# A helical minibinder against a Treponema RloB protein

Our target is an RloB family protein from Treponema, or possibly one domain of it. The site spans a helical stretch, the neighbouring strands and the loops around them, with both hydrophobic and charged side chains.

Target sequence: MPRKTRKIQSNKTVLIVVEGTTELNYFSEMKAVERIPGITVIPKQAKYSSVASIFKTAFEEQKTKVYDVIWCVFDCDTISKTTPYEKLGKLKQQAERKNIHIAVE

We begin with a 77-residue minibinder that meets this site through two helices.

Starting sequence: HMTFMEALKNYIMAYLRMTKEIKEIEAKGGKDAKRKKAEVRAFYRKIIRVDARNVHAANVRENAEALAKGKGGGSSQ

Folding the sequences together gives this model.
Amino acid sequence: MPRKTRKIQSNKTVLIVVEGTTELNYFSEMKAVERIPGITVIPKQAKYSSVASIFKTAFEEQKTKVYDVIWCVFDCDTISKTTPYEKLGKLKQQAERKNIHIAVE
Amino acid sequence: HMTFMEALKNYIMAYLRMTKEIKEIEAKGGKDAKRKKAEVRAFYRKIIRVDARNVHAANVRENAEALAKGKGGGSSQ
Repeated sequence: MPRKTRKIQSNKTVLIVVEGTTELNYFSEMKAVERIPGITVIPKQAKYSSVASIFKTAFEEQKTKVYDVIWCVFDCDTISKTTPYEKLGKLKQQAERKNIHIAVE
Repeated sequence: HMTFMEALKNYIMAYLRMTKEIKEIEAKGGKDAKRKKAEVRAFYRKIIRVDARNVHAANVRENAEALAKGKGGGSSQ
């Protein structure tokens, strides 16, 4: 019988919150075709194509499930078209406090 | 060595670039759209496969380092 050992996390769960159907489909294909051993990628599409909706989805997922890493991904055009600068700054602060990562293309 | 988060970012960004190129082809349309999308996917699949290997390697390395730190006979990291 082995001594009490600390649980070692061998599998990490990565949430990727995406803006639209194209991203969702290709990240879902990524999960099926280009798998990373020890990593579970979970793509989720935000309800609306806006920065606020993407962050809201990430915050709600974080409250209801356990993820090792959370990414929010959107392009620069979506940022500039859908979110006032003051609101964007506030949302980015919330994401930073919650250890939610941002990818912009 | 590339960190897990750096490798994961590269992997995610490669997919984002691919999806952006695919969306541009879909918006433009035309009778070559299907072939052009397939070429974009083939190009990025090579990059993504390397990125996936890098994420895996970094994850294995960082897990091993964490295990050594938690069980280390003298290590405090």

All the structures and binding effects we discuss are computed, not measured. At each step, a script makes two substitutions in the binder, and we compare the result with the best design so far.

## The second helix and its surroundings

Step one changes histidine 56 to tyrosine and asparagine 63 to arginine, and the modelled interface deteriorates sharply. Tyr56 still lies against target Pro37 but lacks the histidine's hydrogen bond to its backbone. Arg63 gives up hydrogen bonds to the target's Gln9 backbone and Lys12. Either loss could contribute, and we keep the starting design.

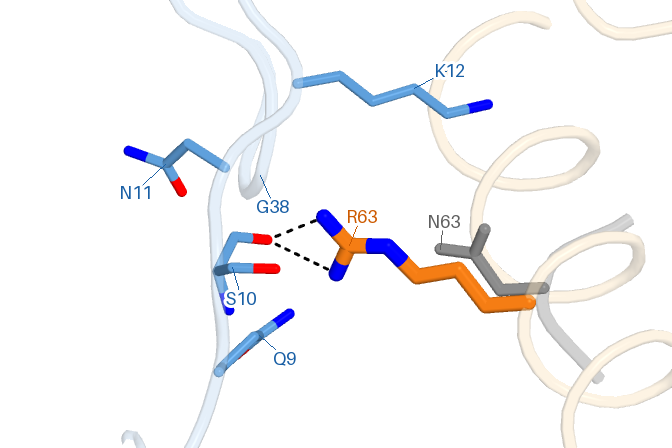
Asparagine 63 to arginine near target Gln9, Ser10 and Lys12, with the old side chain gray, the new one orange and target residues blue. Each close-up shows one of several predicted models, with close polar atoms joined by dashes; the text follows the consensus of the predictions, so the two can differ.

Next come leucine 8 to isoleucine and histidine 56 to methionine, a pair predicted to be strongly deleterious. Ile8 keeps target Val14 and trades Val69 for Trp71. Methionine cannot donate a hydrogen bond to the target's Pro37 backbone. That bond's loss is a recurring suspect, though neither step isolates it.

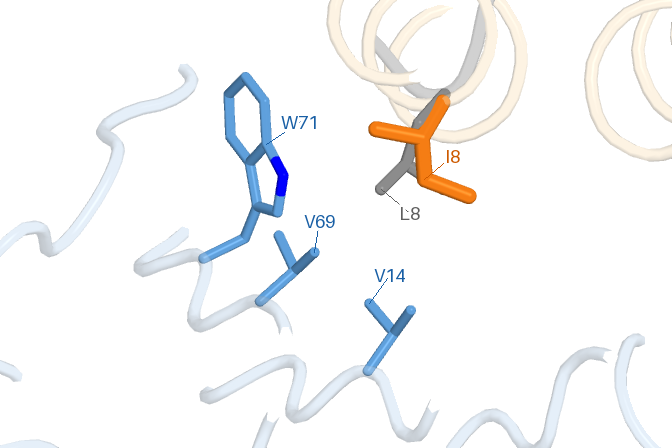
Leucine 8 to isoleucine, with target Val14, Val69 and Trp71.

With leucine 8 to glutamine and arginine 49 to tyrosine, the binder is far less likely to bind, by the model. It settles in a different pose, with Gln8 leaving target Val14 and Val69 to hydrogen-bond to the Phe74 backbone. Tyr49 loses the salt bridge to target Glu34. A polar amide may suit the original valine patch poorly.

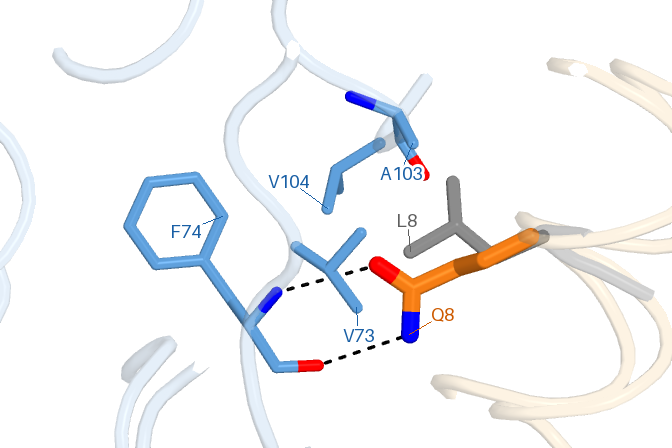
Leucine 8 to glutamine near target Val73, Phe74 and Ala103, with the old binder laid onto the new pose.

Step four, arginine 45 to lysine with valine 55 to leucine, is predicted to be neutral. The longer Leu55 adds target Ile39 to its contact with Ile36, while binder positions 45 and 49 both lose their salt bridges to target Glu34. Those bridges may be dispensable, or the extra packing may compensate. Neutral pairs are not carried forward.

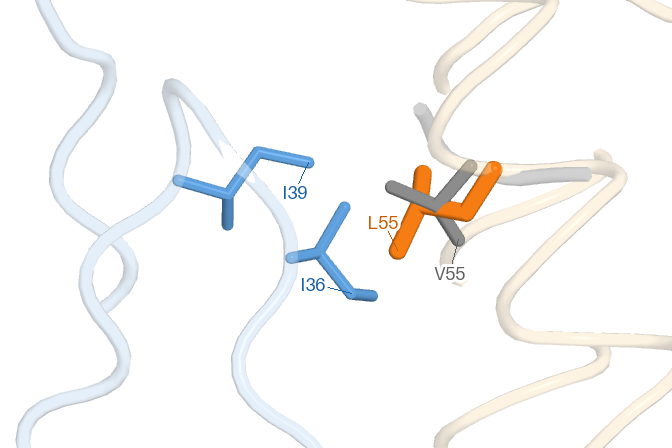
Valine 55 to leucine, beside target Ile36 and Ile39.

## Along the first helix

Changing isoleucine 12 to serine and tyrosine 15 to methionine is expected to reduce affinity greatly. Ile12 rests on target Ile16 and Trp71, and Tyr15 covers target Tyr26, Phe27 and Met30. Their replacements leave all of these, touching target Glu105 and Thr22 instead. The binder apparently slips once this hydrophobic contact is gone.

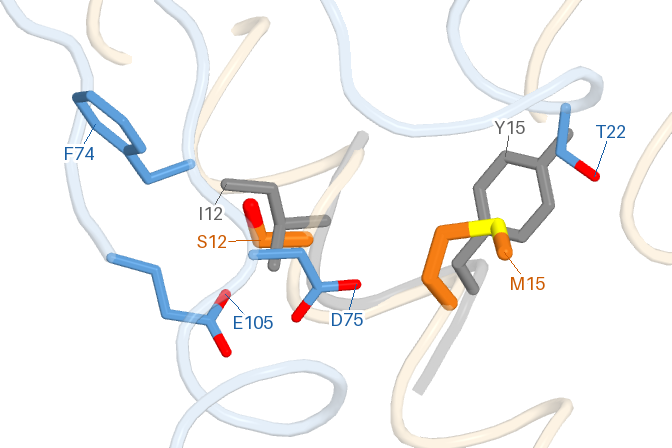
Tyrosine 15 to methionine and isoleucine 12 to serine, with target Thr22, Phe74, Asp75 and Glu105, and the old binder laid onto the new pose.

Step six brings lysine 9 to histidine and threonine 19 to valine, which together are predicted to be harmless. His9 leans on target Trp71 as the lysine does. Valine, nearly threonine's shape, keeps target Glu23 and Tyr26 and adds Thr22, so the threonine's hydroxyl seems unnecessary.

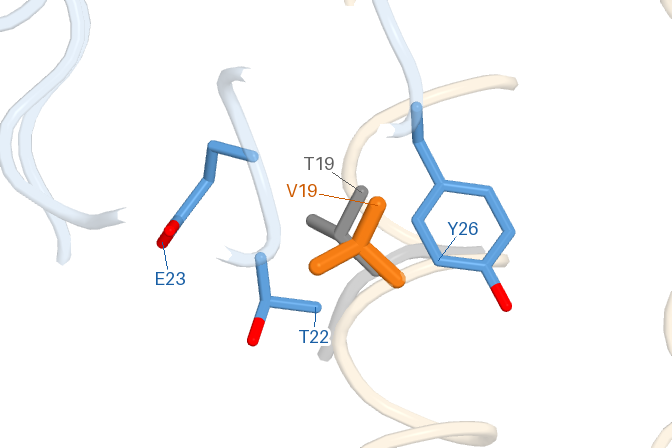
Threonine 19 to valine, among target Thr22, Glu23 and Tyr26.

Now we take leucine 8 to tyrosine and leucine 16 to methionine, and the modelled interface improves. Tyr8 keeps target Val14 and exchanges Val69 for Trp71, bringing two aromatic side chains together. Flexible Met16 retains target Phe27, Val73 and Glu105 and reaches Glu23. Binder Ile12 also gains target Phe27 and Val73, suggesting that the helix seats more snugly. Both substitutions enter the best design so far.

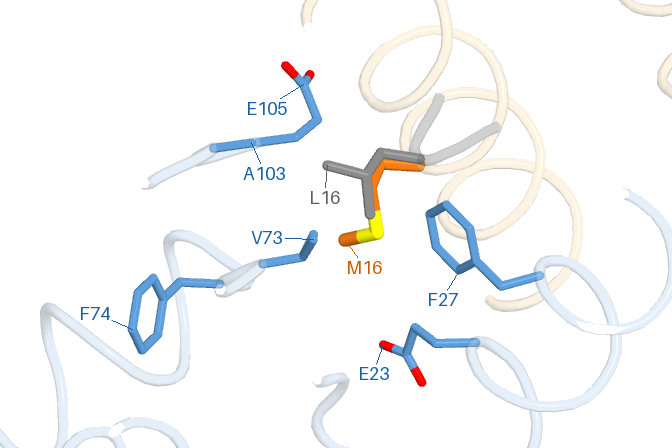
Leucine 16 to methionine, with target Glu23, Phe27, Val73 and Glu105.

On that background, tyrosine 8 to asparagine with tyrosine 11 to valine is predicted to be harmful. Asn8 hydrogen-bonds to target Trp71 but leaves Val14. Val11 keeps only target Met30, losing Glu34, Ile36 and a hydrogen bond to the Glu34 backbone. One new polar bond probably cannot replace the surface of two rings.

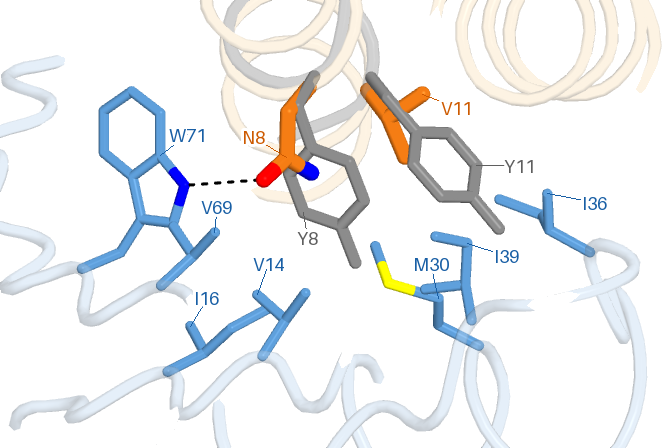
Tyrosine 8 to asparagine and tyrosine 11 to valine, with target Val14, Met30, Ile36 and Trp71.

Tyrosine 15 to alanine and lysine 23 to asparagine make the binder less likely to bind, by the model. Ala15 still touches target Tyr26 and Phe27 but cannot reach Met30, and binder Ile12 and Met16 both lose target Phe27. Asn23 trades a salt bridge with target Glu23 for a hydrogen bond to Thr22. Looser packing and the lost charge pair are both plausible causes.

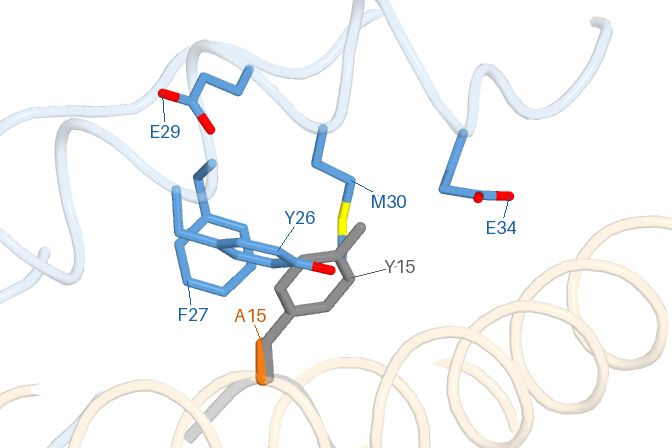
Tyrosine 15 to alanine, facing target Tyr26, Phe27 and Met30.

Step ten, threonine 19 to isoleucine with leucine 67 to valine, is expected to enhance affinity. Ile19 keeps target Glu23 and Tyr26, leaves Thr22 and reaches Phe27, which the shorter valine in step six does not. Binder position 67 has no lasting contact before or after, so Ile19 is the likelier contributor, although it is not tested alone. We carry both forward.

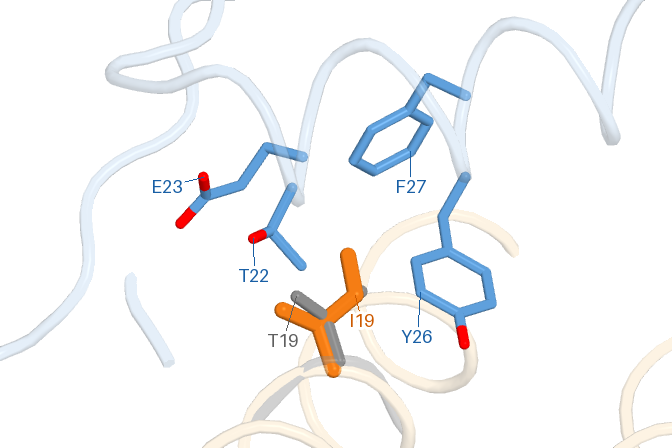
Threonine 19 to isoleucine, with target Thr22, Glu23, Tyr26 and Phe27.

Returning tyrosine 8 to leucine while changing isoleucine 22 to valine is predicted to be deleterious. The substituted positions keep their target partners, Val14 and Trp71 for position 8 and Tyr26 for position 22. However, binder Ile12 loses target Phe27 and Val73, the contacts it gains in step seven. The ring at position 8 may help seat its neighbour.

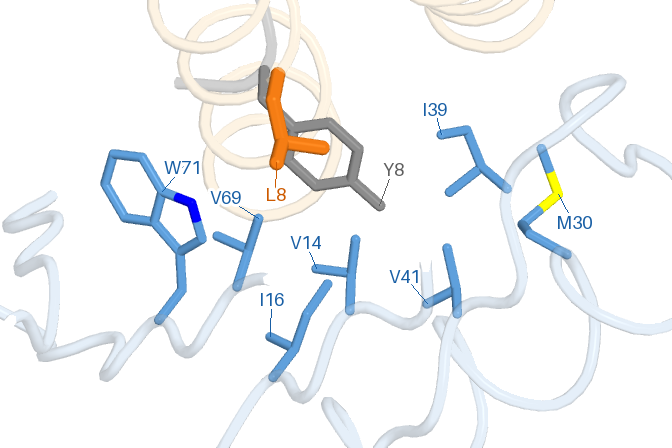
Tyrosine 8 to leucine, near target Val14, Val69 and Trp71.

## The flanks of the interface

With lysine 9 to histidine and tyrosine 15 to isoleucine, the modelled interface is essentially unchanged. His9 adds target Ala103 alongside Trp71. Ile15 lets go of target Tyr26 but holds Phe27 and Met30, while binder Ile48 gains Met30. A medium-sized hydrophobic side chain appears sufficient at position 15.

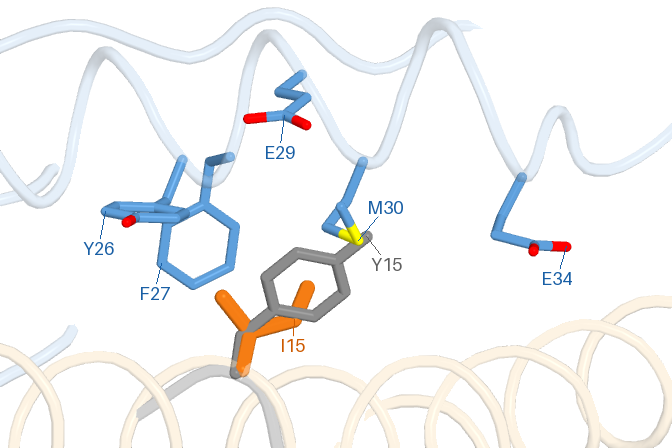
Tyrosine 15 to isoleucine, with target Tyr26, Phe27 and Met30.

Step thirteen changes methionine 5 to tyrosine and lysine 23 to glutamate, and is expected to reduce affinity. The rigid Tyr5 keeps target Val69 and His101 but misses Trp71. The binder's new glutamate sits close to the target's Glu23, putting like charges where there was a salt bridge. Either could hurt, despite a new bridge from binder Lys20 to target Asp75.

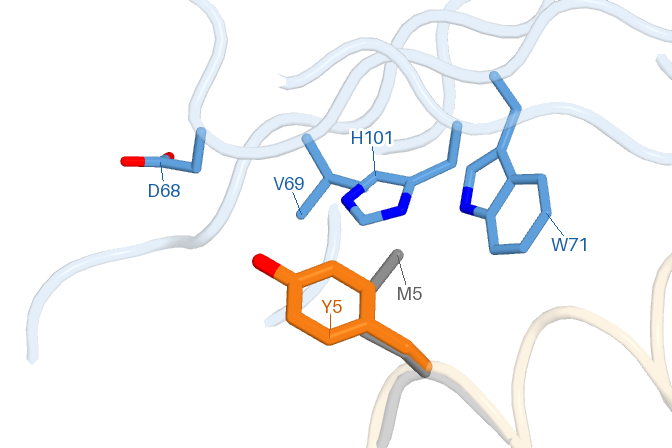
Methionine 5 to tyrosine, with target Val69, Trp71 and His101.

Lysine 9 to histidine, this time with asparagine 63 to aspartate, is predicted to be neutral. His9 again touches target Trp71 and Ala103. Asn63 by now only grazes target Lys12, and the aspartate forms a salt bridge with it. The bridge brings no evident benefit, perhaps because water competes well at the edge of an interface.

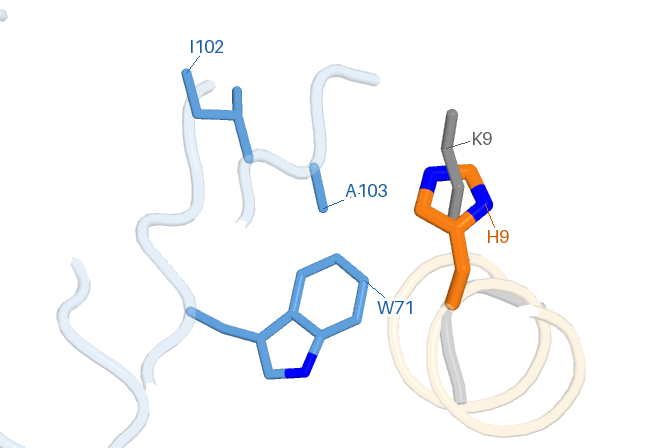
Lysine 9 to histidine, beside target Trp71, Ile102 and Ala103.

Pairing tyrosine 15 to isoleucine with valine 55 to isoleucine leaves the binder about as likely to bind, by the model. Ile15 again drops target Tyr26 while holding Phe27 and Met30, and Ile55 meets target Ile36 just as the valine does. Both positions seem to allow some variety among hydrophobic side chains.

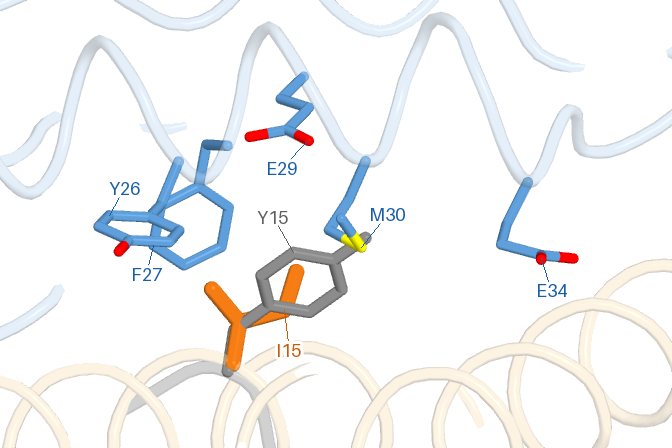
Tyrosine 15 to isoleucine, shown with target Tyr26, Phe27, Met30 and Glu34.

## Around the target's Phe27 and Tyr26

For isoleucine 12 to leucine with isoleucine 19 to arginine, the modelled interface deteriorates markedly. Ile12 touches target Ile16, Phe27, Trp71 and Val73, whereas leucine, branched differently, keeps only Phe27 and Trp71. Arg19 gains a salt bridge with target Glu23 but leaves Phe27. Lost hydrophobic packing at either position may outweigh that bridge.

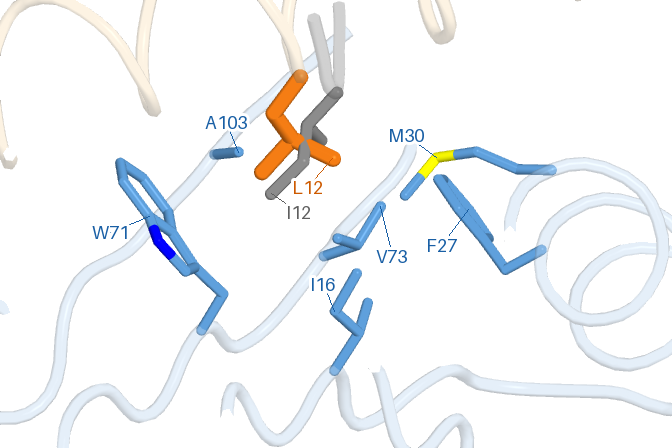
Isoleucine 12 to leucine, among target Ile16, Phe27, Trp71 and Val73.

Isoleucine 12 to glutamate with tyrosine 15 to tryptophan is predicted to be very harmful. Trp15 spreads further, adding target Glu29 and Glu34, but Glu12 retains only target Phe27. A carboxylate is costly to bury among hydrophobic residues, making it the natural suspect, though the bulkier ring could also interfere.

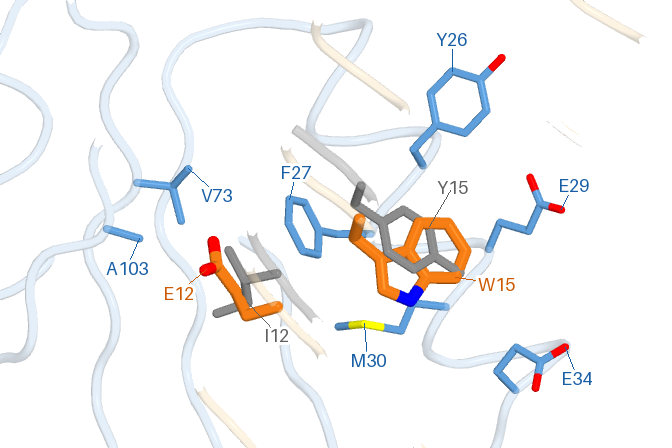
Tyrosine 15 to tryptophan and isoleucine 12 to glutamate, with target Tyr26, Phe27, Met30 and Val73.

Step eighteen, isoleucine 12 to arginine with arginine 45 to histidine, makes the binder much less likely to bind, by the model. The prediction cannot place the binder reliably, so we cannot interpret new contacts. Since binder Arg45's bridge to target Glu34 is lost without a net penalty in step four, we suspect the long, charged side chain at position 12.

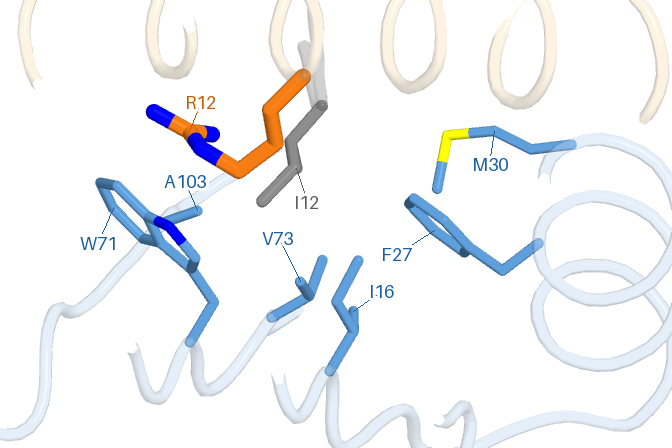
Isoleucine 12 to arginine, with target Ile16, Phe27, Trp71 and Val73.

Isoleucine 22 to valine with valine 67 to threonine is predicted to be harmless. Val22 only brushes target Tyr26, and binder position 67 stays out of regular contact. This tolerance suggests that the setback in step eleven comes mainly from removing binder Tyr8.

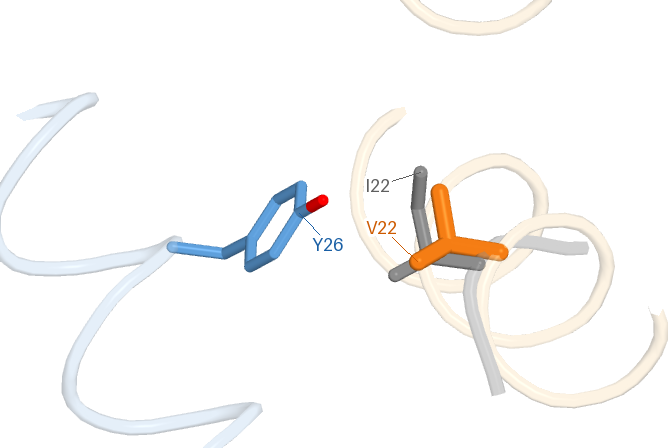
Isoleucine 22 to valine, next to target Tyr26.

## What the target wants

The best design overall comes from step ten and carries leucine 8 to tyrosine, leucine 16 to methionine, threonine 19 to isoleucine and leucine 67 to valine. It is far more likely to bind than the starting design, by the model, and its interface is predicted with confidence.

Final sequence: HMTFMEAYKNYIMAYMRMIKEIKEIEAKGGKDAKRKKAEVRAFYRKIIRVDARNVHAANVRENAEAVAKGKGGGSSQ

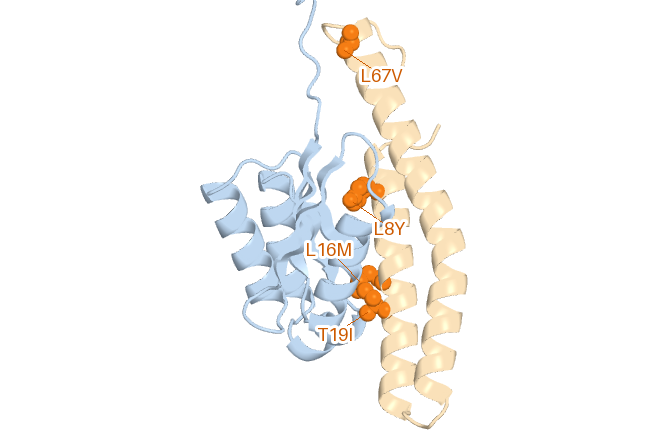
The whole final complex, with the target pale blue, the binder pale orange and the side chains that differ from the start as orange spheres.

The predictions favor a continuous hydrophobic face on the binder's first helix. At its centre they favor isoleucine at position 12, fitted against target Ile16, Phe27, Trp71 and Val73. Every replacement there accompanies a large predicted loss, though always alongside another substitution.

Around that centre, they favor tyrosine at binder position 8 against target Val14 and Trp71, and tyrosine or isoleucine at 15 against Phe27 and Met30. Methionine at 16 and isoleucine at 19 extend the packing around target Phe27. On weaker evidence, they favor keeping binder Met5, Tyr11 and His56, along with Lys23 opposite target Glu23. Binder positions 9, 22, 55 and 67 tolerate the modest changes tried.

The things to avoid, by these predictions, are polar or charged side chains at binder positions 8 and 12, very small ones at 15, an acid facing target Glu23, and salt bridges gained at the expense of hydrophobic packing.